# Nanobody replacements against the Moorella S4 domain protein

The starting design is a 126-residue nanobody that uses all three CDR loops to contact an S4 domain protein from Moorella.

Target sequence: MPHPAGKDQYRTGKQPARCLKGLIMPSKNVPITTPSIRLDQFLKWAGIAATGGQAKAMIAGGLVRVNGQTEKRRSHPIGPGDEVEVKGDSYKLTAAPVD

Starting nanobody: QVQLVESGGGSVQAGGSLRLSCAASGNIDYINRLGWFRQAPGKEREGVAALFRLSGNAYYADSVKGRFTVSLDNAKNTVYLQMNSLKPEDTALYYCAARRFGLDGDPFSFDGFAYWGQGTQVTVSA

Predicted complex (target, then binder):
Amino acid sequence: MPHPAGKDQYRTGKQPARCLKGLIMPSKNVPITTPSIRLDQFLKWAGIAATGGQAKAMIAGGLVRVNGQTEKRRSHPIGPGDEVEVKGDSYKLTAAPVD
Amino acid sequence: QVQLVESGGGSVQAGGSLRLSCAASGNIDYINRLGWFRQAPGKEREGVAALFRLSGNAYYADSVKGRFTVSLDNAKNTVYLQMNSLKPEDTALYYCAARRFGLDGDPFSFDGFAYWGQGTQVTVSA
């Protein structure tokens, strides 16, 4: 029956699609109201850092990845469509609708 | 248009515990910060605890660190304040407050909170 397959025989290393659907890294949507935002400003905007100094320290310490790459420049611009990873959480920037 | 309704206040002896609740309703899509403030008689309103909805990060006034815990139930849009080891100086009217996304990183910037509940009284007797 279907359950006896146990997925064991599937160990062909074919788990490529599992990485992409957010099954591994669920993202939290963060609306921003500008076309771009500095990485340090984003950490404050999303409430990941309380102060600019905290944001600076996290970024300089290599705790922040942007689109899969560690980013150490606090002024690095990001915008809708970009993804930020910090402390095991993933944040997807989105464009906020205008009220 | 966001509505906040507090509950769970009451009277307790020093050393006791209370848990406050704040149910949020309305257009909360752009609310990223929920906070608890308190005002004792004759004193200015002060920040107690704040929670950022997306990150889950919580911040506390020095006077309550280690005794109070703020948390969020996203399914119910309800923020809680667990208050342990209560002291008479914790006696106050406690307010839930909410704030939209913004670049002001101070968790307790009172002027940035646009939505407020009506408050729930906490009284701690010696």
């Amino acid at each position: 029956m279907p359950h006896p397959a146990g997925k064991d025989q599937y160990r062909t290393g074919k788990q490529p699609a599992r990485c992409l659907k957010g099954l591994i890294m669920p993202s939290k949507n963060v609306p921003i109201t500008t076309p771009s935002i500095r990485l340090d400003q984003f950490l404050k905007w999303a409430g990941i850092a309380a102060t600019g100094g905290q944001a600076k320290a996290m970024i300089a310490g290599g705790l922040v990845r942007v689109n899969g790459q560690t980013e150490k420049r606090r002024s690095h611009p990001i915008g809708p469509g970009d993804e930020v990873e910090v402390k095991g959480d993933s944040y997807k920037l989105t464009a906020a609708p205008v009220d | 248009q966001v509505q906040l309704v507090e509950s769970g206040g009451g009277s307790v002896q020093a050393g006791g515990s209370l848990r406050l609740s704040c149910a949020a309703s309305g257009n909360i899509d752009y609310i990223n910060r929920l906070g608890w403030f308190r005002q004792a008689p004759g004193k200015e309103r002060e920040g107690v605890a704040a929670l950022f909805r997306l990150s889950g990060n919580a911040y506390y006034a020095d006077s309550v660190k280690g005794r109070f815990t703020v948390s969020l139930d996203n399914a119910k849009n309800t923020v809680y304040l667990q208050m342990n080891s209560l002291k008479p100086e914790d006696t106050a009217l406690y307010y839930c407050a909410a704030r939209r996304f913004g670049l002001d990183g101070d968790p307790f910037s009172f002027d940035g909170f646009a939505y407020w509940g009506q408050g729930t009284q906490v009284t701690v007797s010696a």

Numbering is sequential along each chain, not by an antibody scheme. All structures and outcomes here are computed, so any statement about binding is a prediction, not a measurement.

In CDR1, Tyr30 lies against target Pro31 and Pro97, while Asn32 hydrogen-bonds to the backbone of target Trp45 and Ala46. CDR2 reaches from target Lys28 and Val30 to the Gly47–Ala50 loop. In CDR3, Phe101 and Leu103 both lean on the target's helical Trp45.

Each round alters the template, meaning the best nanobody so far, and is compared with it.

## Round 1: p.Ser55Tyr

Ser55 in CDR2 hydrogen-bonds to the backbone of target Gly47 and touches Ile48. With tyrosine here, the design ranks lower and the template stays. No reliable pose emerges, perhaps because the ring is too bulky so near the target's backbone.

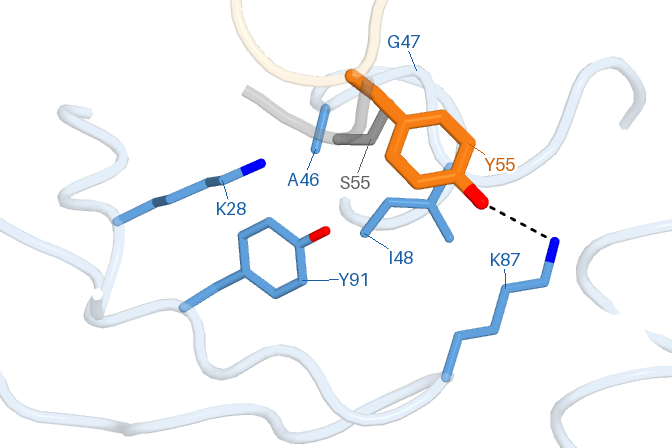
p.Ser55Tyr, with the old side chain gray, the new one orange, and target residues including Gly47 and Ile48 blue. Each close-up shows one of several predicted models, with close polar atoms joined by dashes; the text follows the consensus of the predictions, so the two can differ.

## Round 2: p.Leu54Tyr, p.Phe101Val and p.Gly102Tyr

Leu54 contacts target Val30 and bonds through its backbone to Lys28. Phe101 covers target Pro31 and Trp45, and Gly102 grazes Lys44 and Trp45. The combination is inferior by the score and is dropped. Its placement is uncertain; either added ring or the lost one could be responsible.

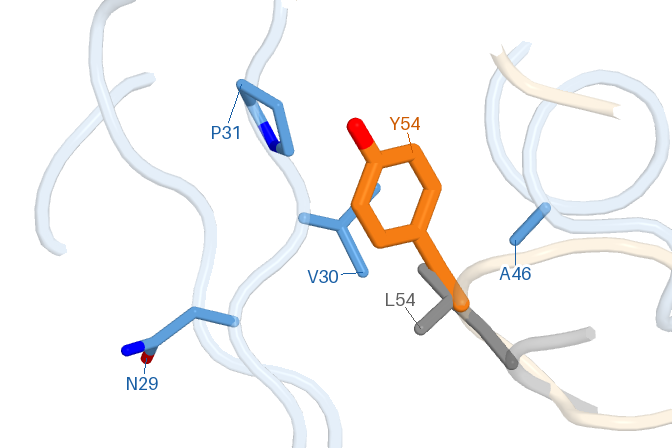
p.Leu54Tyr near target Asn29, Val30, Pro31 and Ala46.

## Round 3: p.Pro107Gln

Pro107 in CDR3 has no lasting contact with the target. Glutamine is expected to help and enters the template. It rests against target Lys44 and Ala50 and forms a backbone-to-backbone hydrogen bond with Ala50, plausibly because it has the amide hydrogen and flexibility that proline lacks. Binder Leu103 gains contact with target Lys44, and binder Phe108 replaces Tyr59 against target Ala50. Binder Asn32 loses its bond to target Ala46.

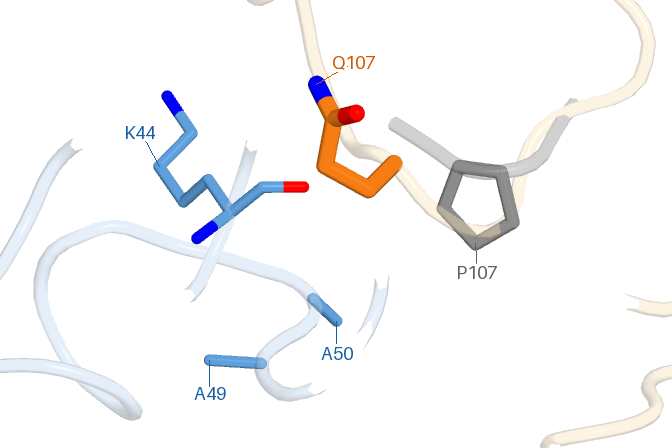
p.Pro107Gln beside target Lys44, Ala49 and Ala50.

## Round 4: p.Asn57Glu

Asn57 in CDR2 hydrogen-bonds to the backbone of target Gly47. The glutamate variant ranks far lower and is set aside. It has no dependable pose. Glutamate cannot donate a hydrogen bond as asparagine can, and in this template it may find no compensating partner.

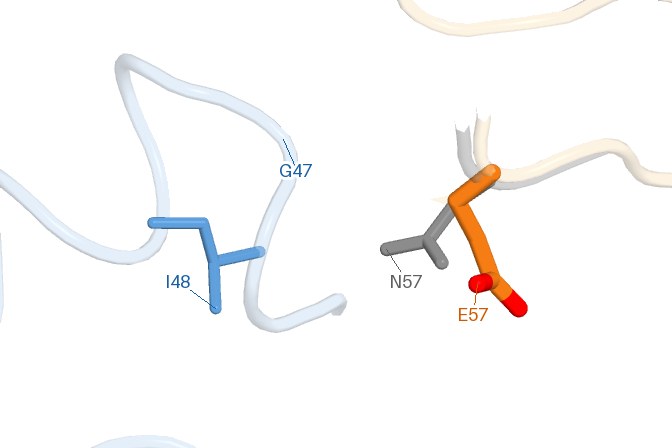
p.Asn57Glu laid onto the template's pose, with target Gly47 and Ile48.

## Round 5: p.Phe52Val and p.Leu54Ile

Phe52 sits against target Gly47, while Leu54 meets Val30 and bonds to Lys28. The pair is superior by the score, and both carry forward. Val52 still covers Gly47, so a ring seems unnecessary. Ile54 keeps the backbone bond and trades Val30 for target Tyr91. These branched side chains may fit more snugly, though their contributions cannot be separated.

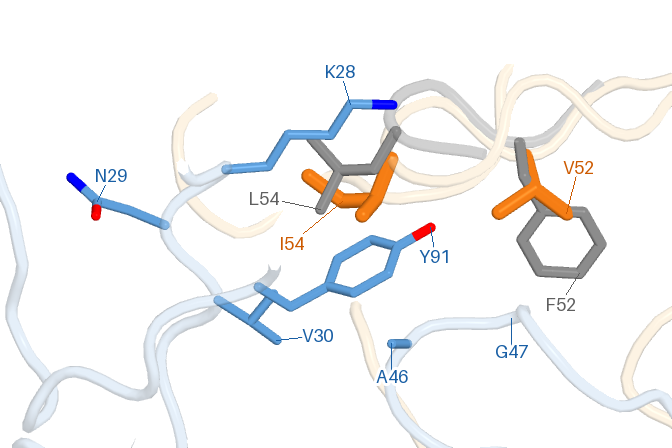
p.Leu54Ile and p.Phe52Val near target Lys28, Gly47 and Tyr91, with the old binder laid onto the new pose.

## Round 6: p.Ala58Thr and p.Gln107Pro

Ala58 makes no steady contact, whereas Gln107 engages target Lys44 and Ala50. Together the replacements are expected to hurt, and neither is kept. Neither new residue holds the target, and the pose shifts. Binder Ile54 gains contacts, but Leu103 lets go of target Lys44 and Ser55 loses its bond to target Gly47. Given round 3, proline is the likelier cause.

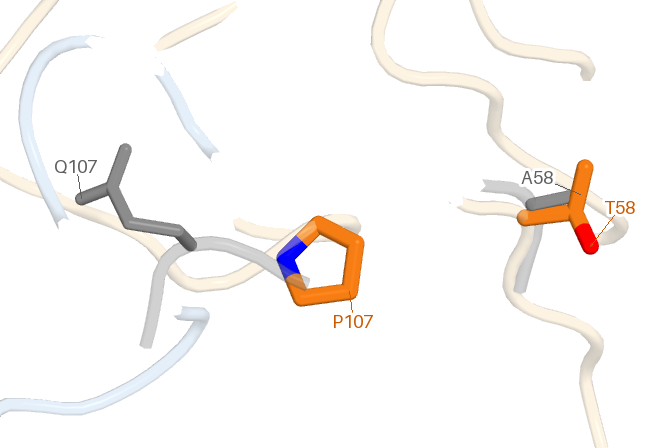
p.Gln107Pro and p.Ala58Thr, with the old binder laid onto the new pose and no target residue close enough to draw.

## Round 7: p.Leu103Val

Leu103 nestles against target Gln41, Lys44 and Trp45, and its backbone bonds to Lys44. Valine is far inferior by the score, so leucine remains. The variant cannot be placed with confidence, suggesting that a shorter side chain fails to reach across this helical surface.

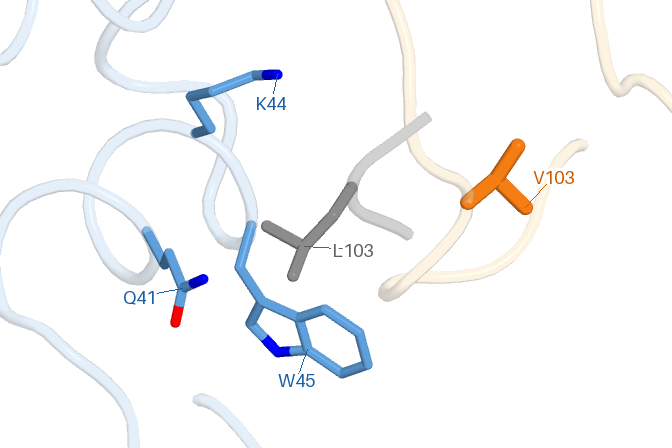
p.Leu103Val laid onto the template's pose, facing target Gln41, Lys44 and Trp45.

## Round 8: p.Phe101Trp

Phe101 occupies a hydrophobic patch formed by target Val30, Pro31 and Trp45. Tryptophan ranks far lower and is discarded. No convincing pose results; the double ring is probably too wide for the site.

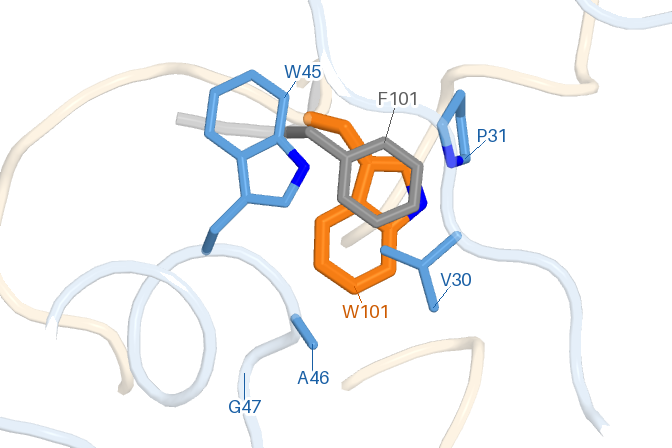
p.Phe101Trp laid onto the template's pose, among target Val30, Pro31 and Trp45.

## Round 9: p.Asn57Glu, p.Arg99Lys and p.Ala114Pro

Asn57 bonds to the backbone of target Gly47, while Arg99 and Ala114 in CDR3 lack stable contacts. This set ranks higher, and all three join the template.

Glu57 forms a salt bridge with target Lys87; Lys99 and Pro114 stay off the interface. Binder Ile54 adds contacts with target Lys28, Val30 and Ala46, and binder Ser55 loses its Gly47 bond. The contrast with round 4 suggests that glutamate depends on context, supplied either by its companion replacements or by those of round 5.

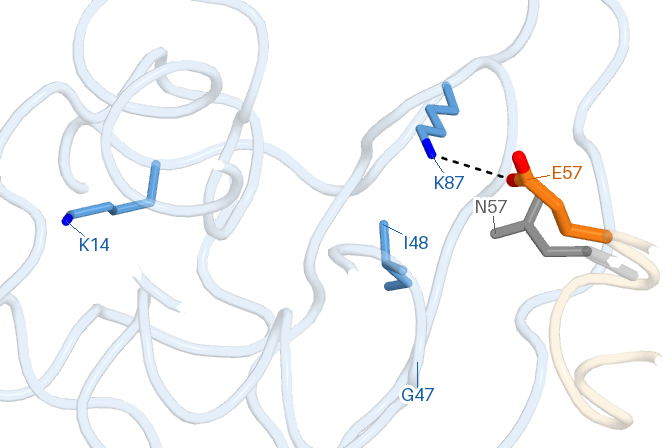
p.Asn57Glu with target Lys14, Gly47, Ile48 and Lys87.

## Round 10: p.Phe101Leu

Phe101 now touches target Val30, Pro31, Trp45 and Ala46. Leucine is expected to hurt greatly, and the template stands. It reaches only Pro31 and Trp45. The pose moves, returning binder Ser55 to target Gly47 and Ile48 but costing Ile54 its packing against target Lys28. Hydrophobicity alone apparently cannot substitute for a flat ring.

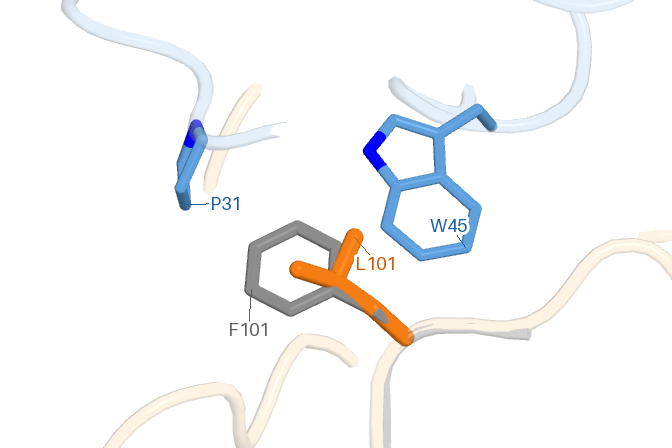
p.Phe101Leu by target Pro31 and Trp45, with the old binder laid onto the new pose.

## Round 11: p.Asn32Tyr, p.Val52Glu and p.Asp106Gln

In this template Asn32 bonds to the backbone of target Ala46. Val52 covers target Gly47, and Asp106 brushes Ala50 and Thr51. The variant is far inferior by the score and goes no further. Its pose is unresolved. Crowding at position 32 or a buried charge at 52 could explain this, but neither is tested alone.

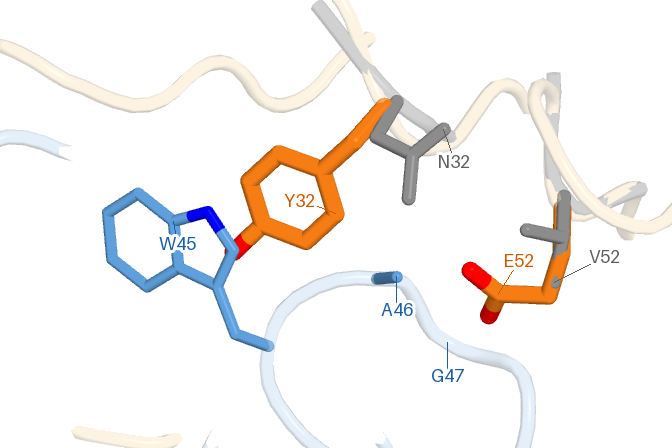
p.Asn32Tyr and p.Val52Glu laid onto the template's pose, near target Trp45, Ala46 and Gly47.

## Round 12: p.Asn32Ile and p.Val52Ser

Asn32 and Val52 hold the adjacent target residues Ala46 and Gly47. The changed design ranks far lower, so both stay as they are. Again no trustworthy pose appears. Like round 11, this removes a hydrogen-bonding amide and a nonpolar contact together, and either loss may matter.

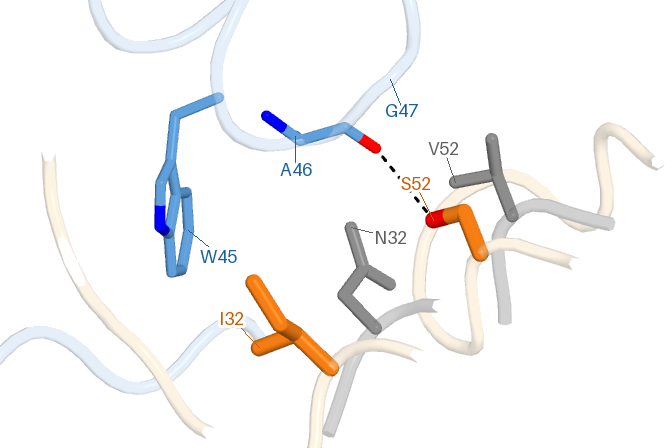
p.Asn32Ile and p.Val52Ser beside target Trp45, Ala46 and Gly47.

## Round 13: p.Phe101Tyr

Phe101 lies among target Val30, Pro31, Trp45 and Ala46. Tyrosine proves superior by the score and is adopted. It touches the same residues, presumably because it preserves the ring's shape. The contacts do not explain the benefit of the hydroxyl.

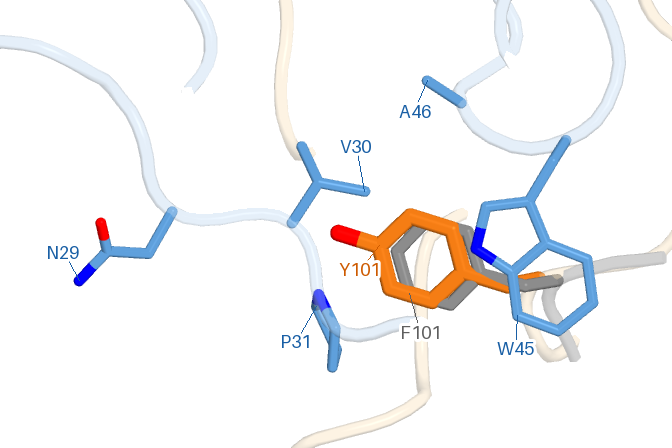
p.Phe101Tyr among target Asn29, Val30, Pro31, Trp45 and Ala46.

## Round 14: p.Tyr101Phe and p.Gly105Asp

Tyr101 fills that hydrophobic patch, and the backbone of Gly105 bonds to target Lys44. The pair ranks lower and is not retained. Phe101 keeps the ring contacts, but Asp105 only skims target Lys44, Ala50 and Thr51. Binder Leu103 loses its backbone bond to Lys44, while Asp104 gains one. Undoing round 13 could suffice to explain the decline, though the altered loop bonding may contribute.

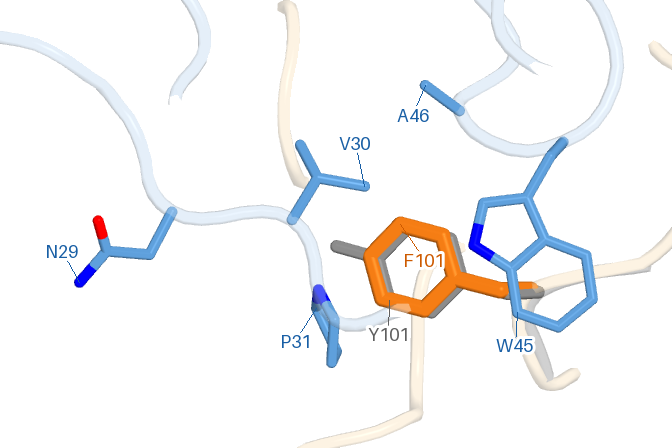
p.Tyr101Phe with target Val30, Pro31, Trp45 and Ala46.

## Round 15: p.Ile54Thr, p.Ser55Asp and p.Gly56Asn

Ile54 contacts target Lys28, Val30 and Tyr91, with a backbone bond to Lys28. Ser55 now only grazes Lys28 and Tyr91, and Gly56 has no regular partner. The replacements are expected to hurt badly and are rejected. The model settles on no reliable pose, possibly through weaker hydrophobic contact at 54 or a distorted CDR2 turn.

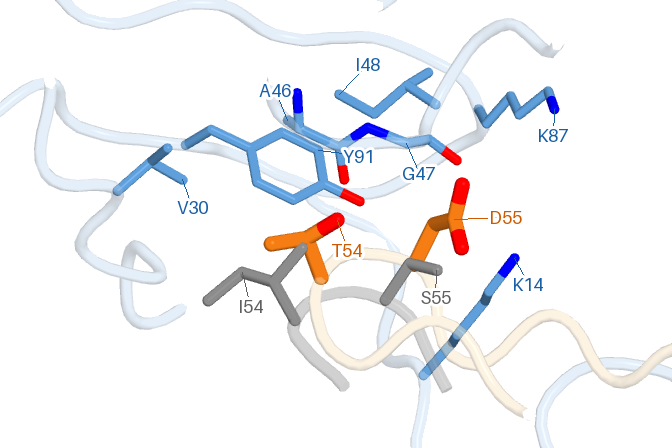
p.Ile54Thr and p.Ser55Asp laid onto the template's pose, near target Val30, Lys87 and Tyr91.

## Round 16: p.Gly105Leu

Gly105 makes a backbone hydrogen bond to target Lys44. Leucine is inferior by the score, and glycine stays. Leu105 makes only glancing contact, and binder Asp104 again takes over Leu103's bond to Lys44. Since aspartate and leucine bring the same rearrangement, the loop probably prefers a conformation that suits glycine.

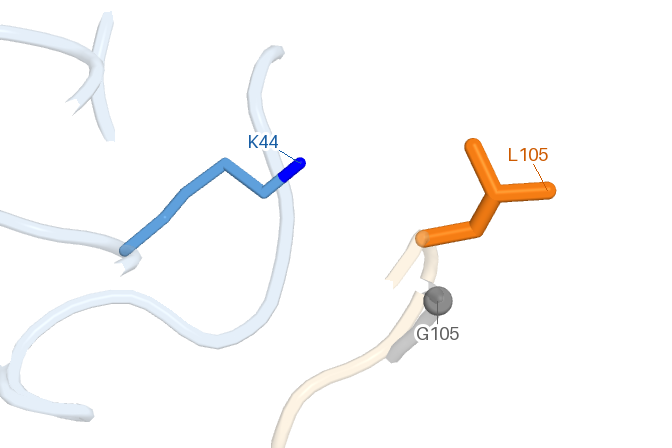
p.Gly105Leu next to target Lys44.

## Round 17: p.Phe108Arg

Phe108 in CDR3 rests on target Gly47 and Ala50. Arginine ranks higher and goes into the template. It keeps the Ala50 contact and hydrogen-bonds to the Gly47 backbone, while binder Gln107 also reaches Gly47. These additions seem to outweigh the nearby positive charge of target Lys87.

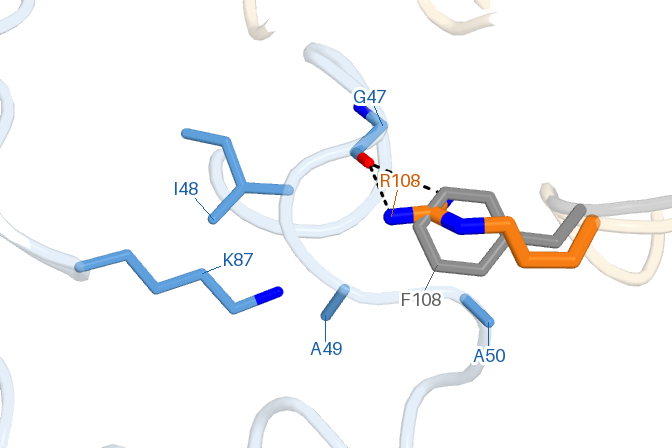
p.Phe108Arg with target Gly47, Ala50 and Lys87.

## The final design

The round 17 design is the best overall. It ranks far higher than the start, and its interface is predicted with confidence. It carries p.Phe52Val, p.Leu54Ile, p.Asn57Glu, p.Arg99Lys, p.Phe101Tyr, p.Pro107Gln, p.Phe108Arg and p.Ala114Pro.

Final nanobody: QVQLVESGGGSVQAGGSLRLSCAASGNIDYINRLGWFRQAPGKEREGVAALVRISGEAYYADSVKGRFTVSLDNAKNTVYLQMNSLKPEDTALYYCAAKRYGLDGDQRSFDGFPYWGQGTQVTVSA

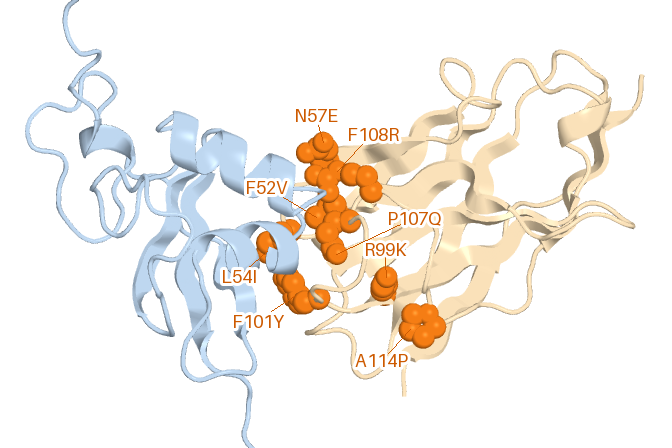
The final complex, with the target pale blue, the binder pale orange, and side chains that differ from the start as orange spheres.

## What this target wants

The predictions favor closely fitted hydrophobic side chains around target Trp45. Binder position 101 needs a single aromatic ring, preferably tyrosine, and 103 needs leucine's reach.

Along the target's Lys44–Ala50 stretch, they favor hydrogen bonds involving the backbone, supported by binder Gly105, Gln107 and Arg108. Binder Asn32, Val52 and Ile54 also hold the interface, as does Glu57 when it can reach target Lys87, but their individual value is less certain.

The modelled results argue against tryptophan or leucine at binder position 101, valine at 103, tyrosine at 55, a side chain at 105 and proline at 107. Replacing Asn32 and Val52 together is also best avoided.